The target is a NusB/RsmB/TIM44 domain-containing protein from Alphaproteobacteria.

Target sequence: MYRACSRNVAYAFNQKKMKKKSKGSRAWSRVLATQALYQLSLNKDADISIVKKNLLNDKETKNVPDRNFFFKLVNETIKNKKDLDKKLEKAVKKKNFSKLETIIKVILELGLCEIIYFNNLSHKISIAEYNKVGGSFLNHKEVGLINSILDRISKDFQNE

Starting minibinder: GELEEELRRFERNKGEFRKRLKEVEEEMERAKKKGELTEETRAEFMRLIQFYWAFYRASVLKYYFSEEELQ

Modelled complex:
């Protein structure tokens, strides 16, 4: 009796969890945006519309990302890339931003784009999310660098 | 245990993915400097990049889903 009730509750919880994720994961949108910007950085002549379409229609990724969040994130980062790079270059104390590893640059650009242009998001939440993206690629020291840079710049946008 | 083995596999795959991406970037840069980065060659490099990213995405998505289940 008790185990049967517990399994039914677990089943309902798993269905709710799966349904929530299938309605669009912002975490997955950040991962796919990272890939999109990485590809563009290596092939500046790429048709970004095709890159975005392919990423959203892949069997693995279909119906999983928050599509609107993904499009806004990619489009805003590309639109504002020069300004984002300028701010990042000013914040990078030990190395020229342009000489950082491509994946680190892309994560910083996307993270800063969220901080500046996604007004309804907590900066601490955005930084934490890109620490997670960074952690999946990078060692602890490099994640610490990303966190430090984004945190420093974010303070310039906390004024009321 | 199983969690320790999965973490070791994750760290190995993370390192391998990053290494492969850097190797492709370096090869592309060498080809560009030699004037050997044609449209066809660039497309081949980009297909390889996409292949490695698919491997990475499986790794990252697994990590995110596991964390959400524990929260």
């Amino acid at each position: 009796m008790y185990r049967a009730c517990s399994r039914n509750v677990a089943y309902a919880f798993n269905q709710k969890k799966m349904k929530k994720k299938s309605k669009g994961s912002r975490a997955w949108s950040r991962v796919l945006a990272t890939q999109a910007l990485y590809q563009l950085s290596l092939n500046k002549d790429a048709d970004i519309s095709i890159v975005k379409k392919n990423l959203l229609n892949d069997k693995e990724t279909k119906n999983v990302p928050d599509r609107n969040f993904f499009f806004k994130l990619v489009n805003e980062t590309i639109k504002n890339k020069k300004d984002l790079d300028k701010k990042l270059e000013k914040a990078v104390k030990k190395k020229n931003f342009s000489k950082l590893e491509t994946i680190i640059k892309v994560i910083l650009e996307l993270g800063l784009c969220e901080i500046i242009y996604f007004n309804n998001l907590s900066h601490k939440i955005s930084i934490a999310e890109y620490n997670k993206v960074g952690g999946s690629f990078l060692n602890h020291k490099e994640v610490g660098l990303i966190n430090s840079i984004l945190d420093r710049i974010s303070k310039d946008f906390q004024n009321e | 245990g199983e969690l320790e083995e999965e973490l070791r596999r994750f760290e190995r795959n993370k390192g391998e993915f990053r290494k492969r991406l850097k190797e492709v970037e370096e090869e592309m840069e060498r080809a560009k400097k030699k004037g050997e980065l044609t449209e066809e060659t660039r497309a081949e490099f980009m297909r390889l990049i996409q292949f490695y990213w698919a491997f990475y995405r499986a790794s990252v998505l697994k990590y995110y889903f596991s964390e959400e289940e524990l929260q």

All structures here, and all effects of changing the sequence, come from computer prediction rather than measurement.

## Variant 1: Met46 and Arg57

What does p.Met46Gln + p.Arg57Lys do to the starting binder?

Prediction: Affinity falls. Met46, on the binder's second helix, rests against target Gln39, Leu42 and Asn43, whereas glutamine only grazes Asn43. Further along that helix, Lys57 keeps arginine's hydrogen bond to target Gln35 and meets Trp28 and Val31, but loses the salt bridge to Asp58. Either loss could be responsible.

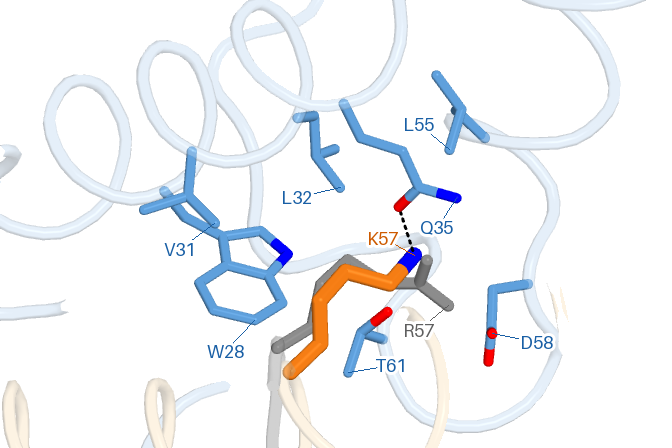
The p.Arg57Lys site with target Trp28, Gln35 and Asp58, showing the old side chain in gray, the new in orange and the target in blue. These views use one predicted model apiece and draw its polar contacts as dashes; the discussion ignores those that don't recur across predictions.

## Variant 2: Met46 and Tyr56

How do the larger rings of p.Met46Phe + p.Tyr56Trp fare?

Prediction: Affinity holds steady, and the parent stays. Phe46 covers the same target residues as methionine. Trp56, also on helix 2, preserves tyrosine's contacts with target Ser136 and Phe137 and adds Val31. The binder shifts, trading some packing on target Leu42 and Trp28 for contacts at Gly135 and Ser136, which may even out.

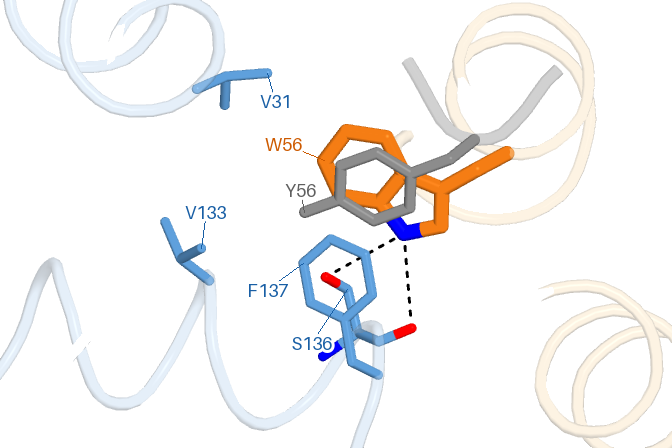
The p.Tyr56Trp site with target Val31, Ser136 and Phe137.

## Variant 3: Lys14 and Phe17

What follows from p.Lys14Leu + p.Phe17His, on the first helix?

Prediction: Affinity is about the same. Leucine cannot make Lys14's hydrogen bonds to the target backbone at Gly135 and Leu138, and histidine gives up Phe17's packing against target Phe137. These losses do not explain the level result, and the parent is retained.

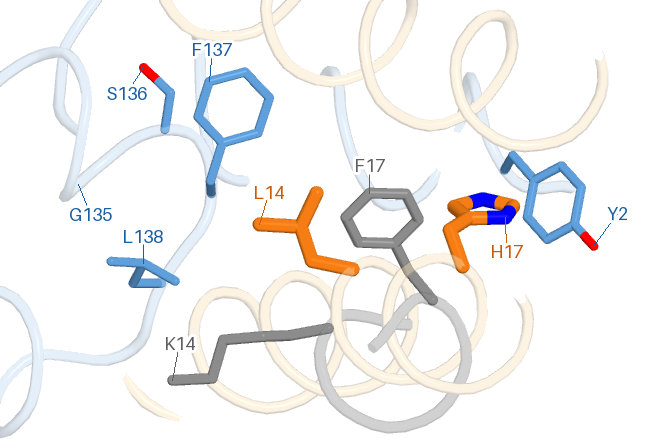
The p.Lys14Leu + p.Phe17His sites with target Gly135, Phe137 and Leu138.

## Variant 4: Arg57

What happens with p.Arg57Tyr alone?

Prediction: There is a steep fall in affinity. Tyrosine still hydrogen-bonds to target Gln35 and lies against Val9, Trp28 and Val31, but has no charge to pair with Asp58. The binder moves, and its Leu61 comes away from target Trp28. A rigid, neutral ring seems a poor replacement for a flexible, positive side chain here.

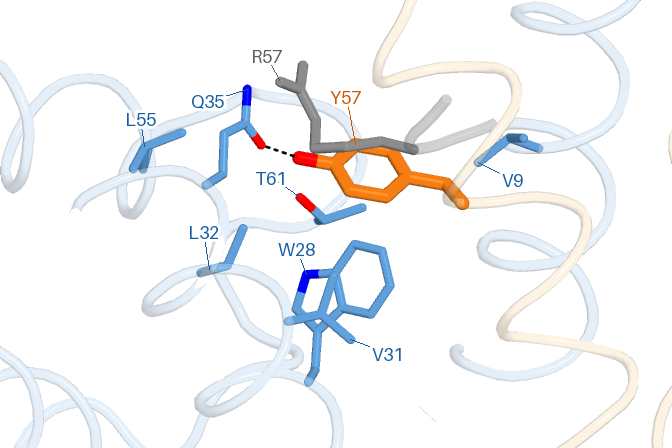
The p.Arg57Tyr site with target Val9, Trp28, Val31 and Gln35.

## Variant 5: Arg42

Does p.Arg42Gln, on helix 2, change anything?

Prediction: Affinity barely moves, so the parent stands. Arginine leans on target Asn43, and glutamine does the same while adding a hydrogen bond. That bond may earn little because both amides could otherwise bond to water.

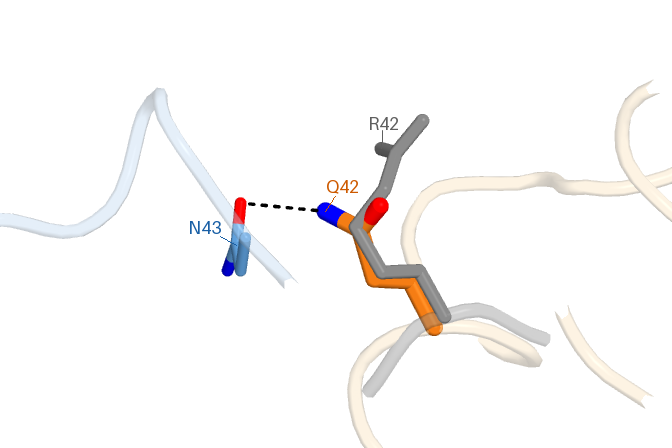
The p.Arg42Gln site with target Asn43.

## Variant 6: Arg18

What is the effect of p.Arg18Thr, on helix 1?

Prediction: Affinity stays level, and the parent is unchanged. Arg18 forms salt bridges with target Glu101 and Glu142 and touches Leu138. The short, neutral threonine contacts Phe137 instead. Those salt bridges apparently contribute less than their appearance suggests.

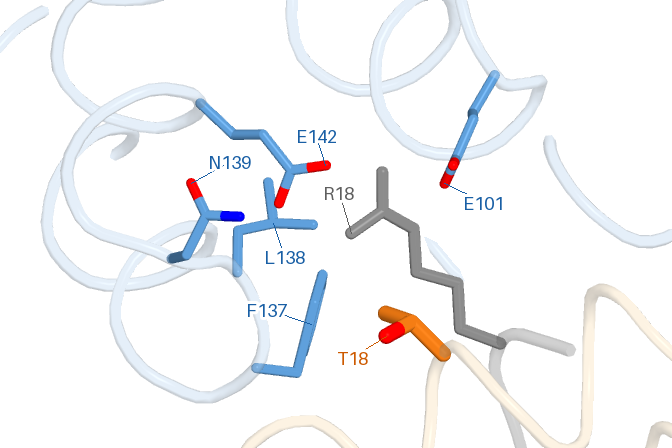
The p.Arg18Thr site with target Glu101, Phe137 and Glu142.

## Variant 7: Leu21

How does p.Leu21Met compare with the parent?

Prediction: The two are similar in affinity, and leucine stays. Either side chain reaches from helix 1 to the ring of target Tyr38, so this contact seems indifferent to whether the hydrophobic partner is branched or straight.

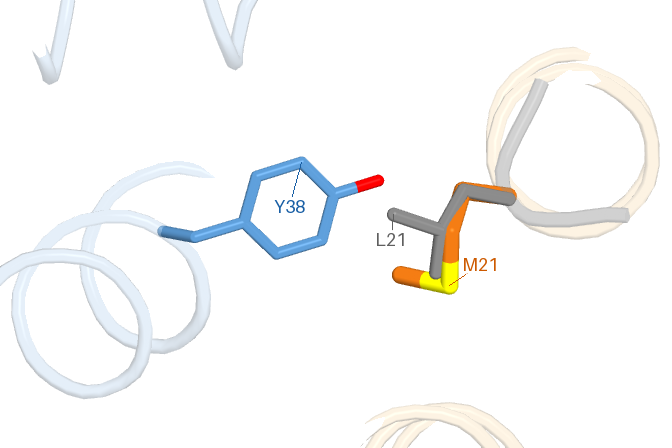
The p.Leu21Met site with target Tyr38.

## Variant 8: Ala54

What comes of p.Ala54Pro?

Prediction: Affinity falls sharply. Ala54 only brushes target Glu60, while proline meets Ser6 in a shifted complex where binder Phe65 leaves target Trp28. The likely trouble is the backbone: proline lacks the amide hydrogen a helix needs, and could distort helix 2 right beside the binder's Trp53.

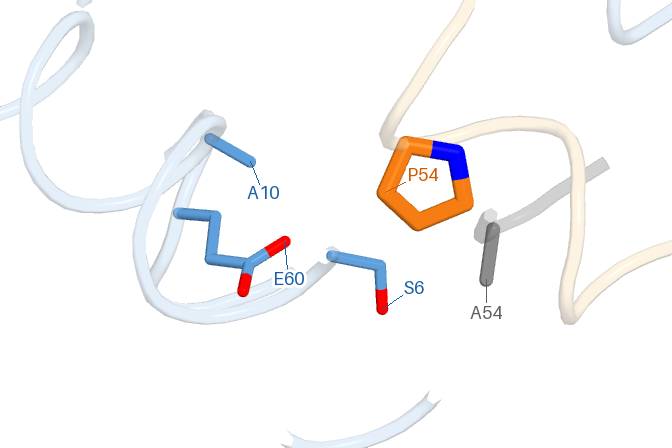
The p.Ala54Pro site with target Ser6 and Glu60.

## Variant 9: Glu25 and Glu67

Where does p.Glu25Lys + p.Glu67Val leave the binder?

Prediction: Its affinity falls. From helix 1, Glu25 hydrogen-bonds to target Tyr38 and Thr102, while lysine keeps only the packing against Leu42. Position 67, in the binder's tail, has no lasting target contact in either form. That makes the lost hydrogen bonds the likelier cause, though the pair is not separated.

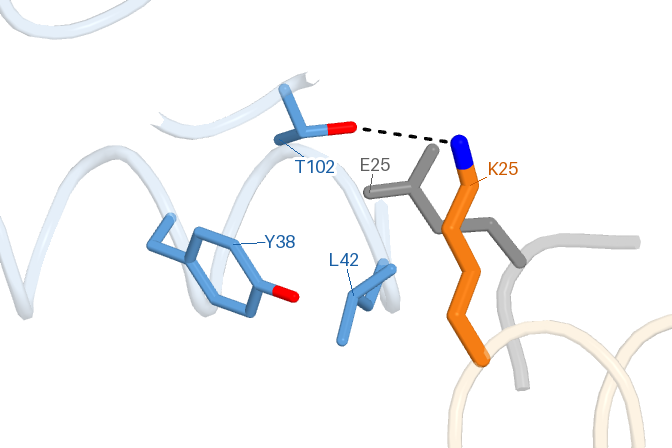
The p.Glu25Lys site with target Tyr38, Leu42 and Thr102.

## Variant 10: Trp53 and Glu69

What does p.Trp53Ser + p.Glu69Gln bring?

Prediction: A large fall in affinity results. Trp53 projects from helix 2 into a patch formed by target Thr34, Gln35, Tyr38, Ile103 and Phe137, and serine scarcely reaches even Gln35. In the tail, position 69 swaps contact with target Lys17 for a faint one with Lys20. Emptying the largely hydrophobic patch probably matters most, although both substitutions could contribute.

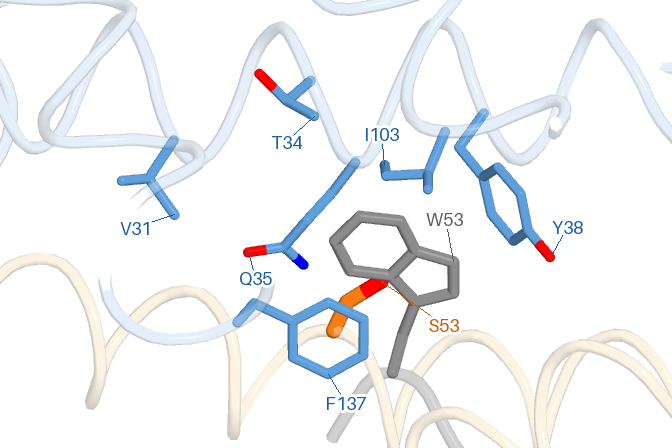
The p.Trp53Ser site with target Thr34, Gln35, Tyr38, Ile103 and Phe137.

## Variant 11: Met46 and Arg57

How does the binder respond to p.Met46Ser + p.Arg57Gln?

Prediction: Affinity falls a long way. The binder cannot be placed reliably on the target, so no new contacts can be read. Chemically, serine is too small to replace methionine against target Leu42, and glutamine lacks arginine's charge for target Asp58. Their shares of the fall are unknown.

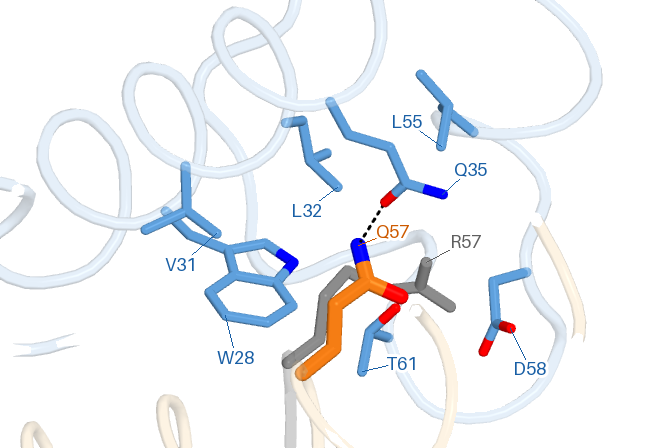
The p.Arg57Gln site with target Trp28, Gln35 and Asp58.

## Variant 12: Tyr56

What changes with p.Tyr56Leu?

Prediction: Affinity is essentially unchanged, as is the parent. Leucine loses the hydrogen bond to target Ser136 but still touches Phe137, which binder Val60 now reaches too. Tyrosine, tryptophan and leucine all contact Phe137, suggesting that hydrophobic cover is enough here.

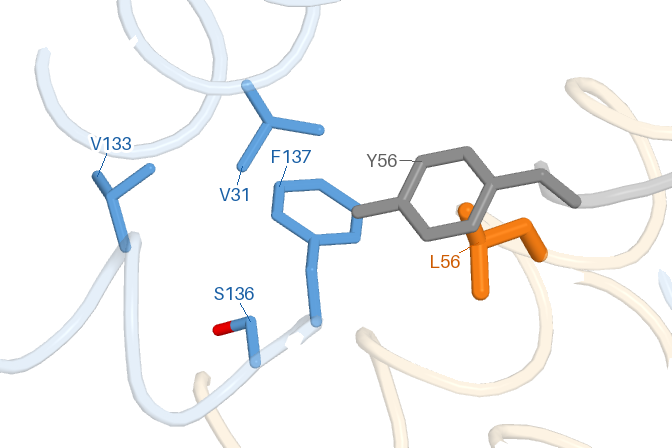
The p.Tyr56Leu site with target Ser136 and Phe137.

## Variant 13: Lys22 and Gln50

What is the result of p.Lys22Arg + p.Gln50Glu?

Prediction: Affinity rises, and this variant becomes the parent. On helix 1, Lys22 merely touches target Glu101, whereas arginine's broad, charged tip forms a salt bridge with it. On helix 2, position 50 skims target Gln35 and Gln39 both before and after. The salt bridge is a plausible explanation, but neither substitution is tested alone.

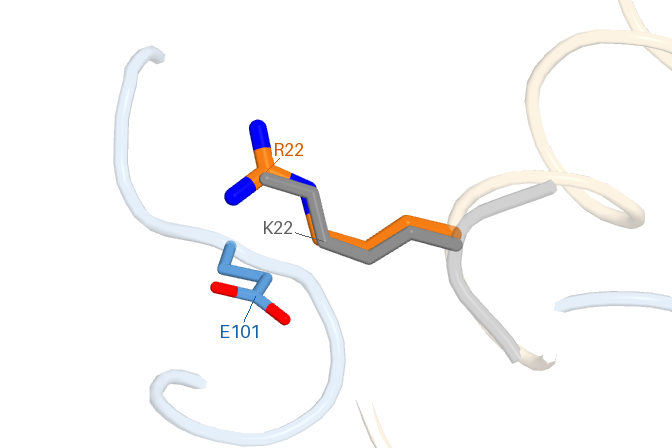
The p.Lys22Arg site with target Glu101.

## Variant 14: Ala58

How does p.Ala58Lys affect the new parent?

Prediction: Affinity rises, and the substitution is carried forward. Alanine at this spot on helix 2 makes no consistent contact, but lysine reaches target Asp58 and Glu60 and forms salt bridges with both. Elsewhere, binder Phe10 gains target Ser136, while binder Tyr56 loses a hydrogen bond to it. The benefit most likely comes from putting positive charge beside this acidic target loop.

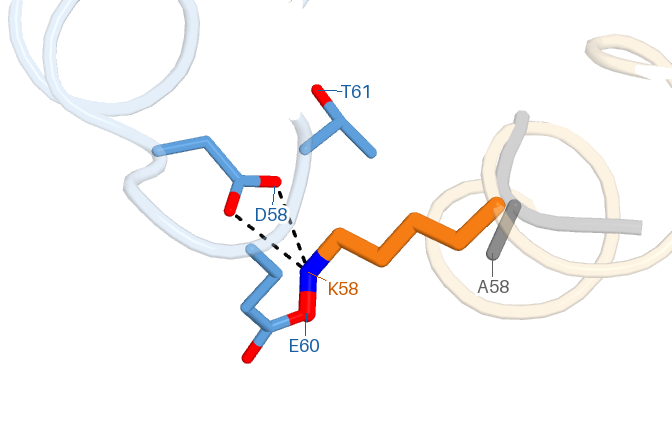
The p.Ala58Lys site with target Asp58, Glu60 and Thr61.

## Variant 15: Trp53 and Arg57

What happens when the parent takes p.Trp53Val + p.Arg57Gln?

Prediction: Affinity falls steeply. Val53 touches target Gln35, Tyr38 and Phe137 but misses Thr34 and Ile103. Gln57 keeps the hydrogen bond to Gln35, yet loses the Asp58 salt bridge and the packing that arginine makes in this parent on target Trp28, Val31 and Leu32. Both smaller side chains probably leave gaps, and neither can be singled out.

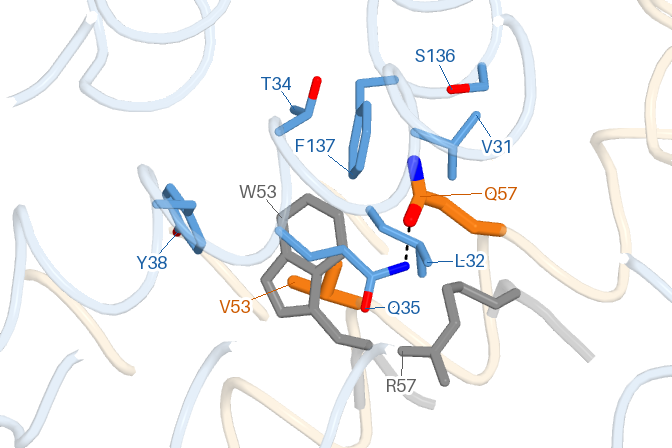
The p.Trp53Val + p.Arg57Gln sites with target Val31, Thr34, Gln35, Tyr38 and Phe137.

## Variant 16: Glu68 and Gln71

Does p.Glu68Lys + p.Gln71Asn, in the tail, make a difference?

Prediction: Affinity shows no real change, and the parent remains. Position 68 has no stable contact with either charge, and asparagine gives up only Gln71's glancing contacts with target Gly24, Ser25 and Val64. Both positions seem peripheral.

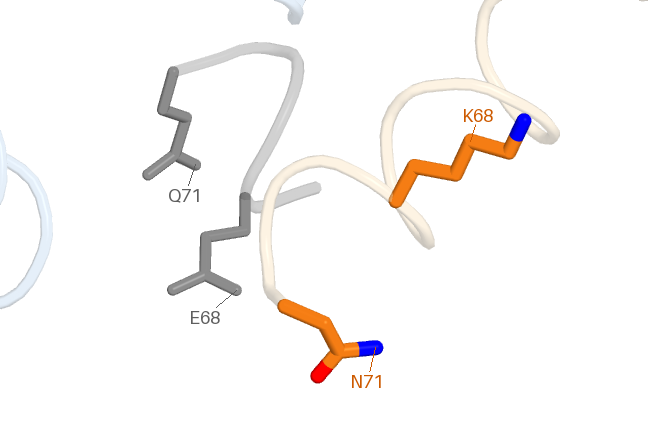
The p.Glu68Lys + p.Gln71Asn sites, with the old binder overlaid on the new pose and no target residue near enough to draw.

## Variant 17: Met28 and Glu69

What do the tyrosines of p.Met28Tyr + p.Glu69Tyr do?

Prediction: Affinity falls. On helix 1, Tyr28 keeps methionine's contact with target Leu42 and adds a hydrogen bond to its backbone, but binder Arg42 and Met46 lose contacts nearby. In this parent, Glu69 forms a salt bridge with target Lys132 and a backbone hydrogen bond to Ser25, and tyrosine trades both for packing on Val64. Crowding near Leu42, the lost charge pair or both could be the cause.

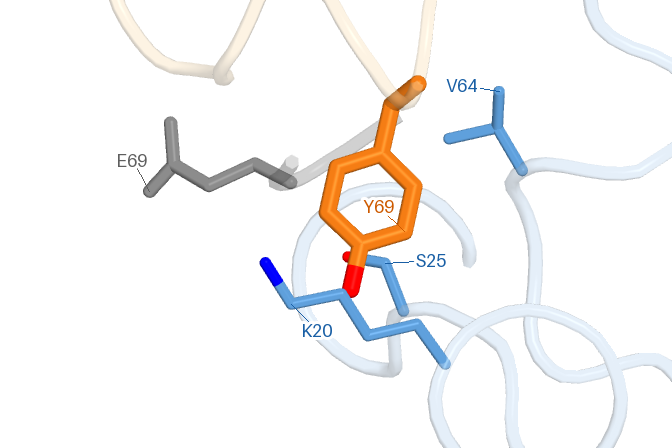
The p.Glu69Tyr site with target Lys20, Ser25 and Val64, the old binder overlaid on the new pose.

## Variant 18: Arg57

What does p.Arg57Lys do on its own?

Prediction: Affinity is comparable to the parent's, and arginine is kept. Lysine holds on to target Trp28 and the Gln35 hydrogen bond, but loses Val31, Leu32 and the Asp58 salt bridge. This hints that p.Met46Gln drove the fall in variant 1. The parents differ, however, and binder Lys58 may now compensate by pairing with target Asp58.

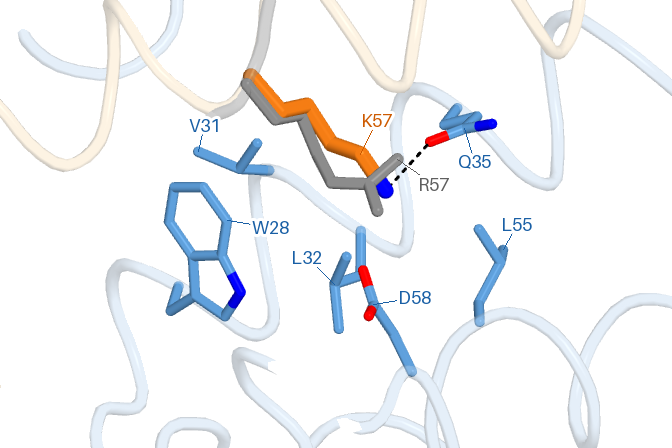
The p.Arg57Lys site with target Trp28, Val31, Leu32, Gln35 and Asp58.

## The resulting design

The best design overall is variant 14, carrying p.Lys22Arg + p.Gln50Glu + p.Ala58Lys. Its predicted affinity exceeds that of the starting binder, and its interface is modelled with confidence.

Final sequence: GELEEELRRFERNKGEFRKRLREVEEEMERAKKKGELTEETRAEFMRLIEFYWAFYRKSVLKYYFSEEELQ

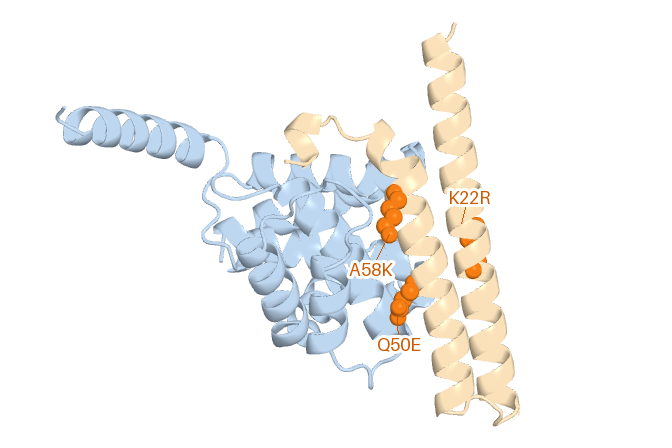
The whole final complex, with the target in pale blue, the binder in pale orange and the side chains changed by p.Lys22Arg + p.Gln50Glu + p.Ala58Lys as orange spheres.

## What this target wants

The predictions favor an unbroken second helix with a large aromatic at binder position 53, filling the patch around target Tyr38, Ile103 and Phe137. Position 57 suits a long, positive side chain that hydrogen-bonds to target Gln35, and position 46 a sizeable hydrophobic one, methionine or phenylalanine, against target Leu42. The case for 46 and 53 rests on paired substitutions.

Around that core, matching the target's acidic residues is favored. Lysine at binder position 58, facing target Asp58 and Glu60, is the clearest predicted gain. Arg22 facing target Glu101, introduced alongside Glu50, may help too. Binder Glu25, near target Tyr38, and Glu69, near target Lys132, look worth keeping. Positions 14, 17, 18, 21, 42, 56, 68 and 71 tolerate the replacements tried, even where hydrogen bonds or salt bridges disappear.

The predictions argue against proline within helix 2, a neutral residue at 57, small side chains at 53 and small or polar ones at 46.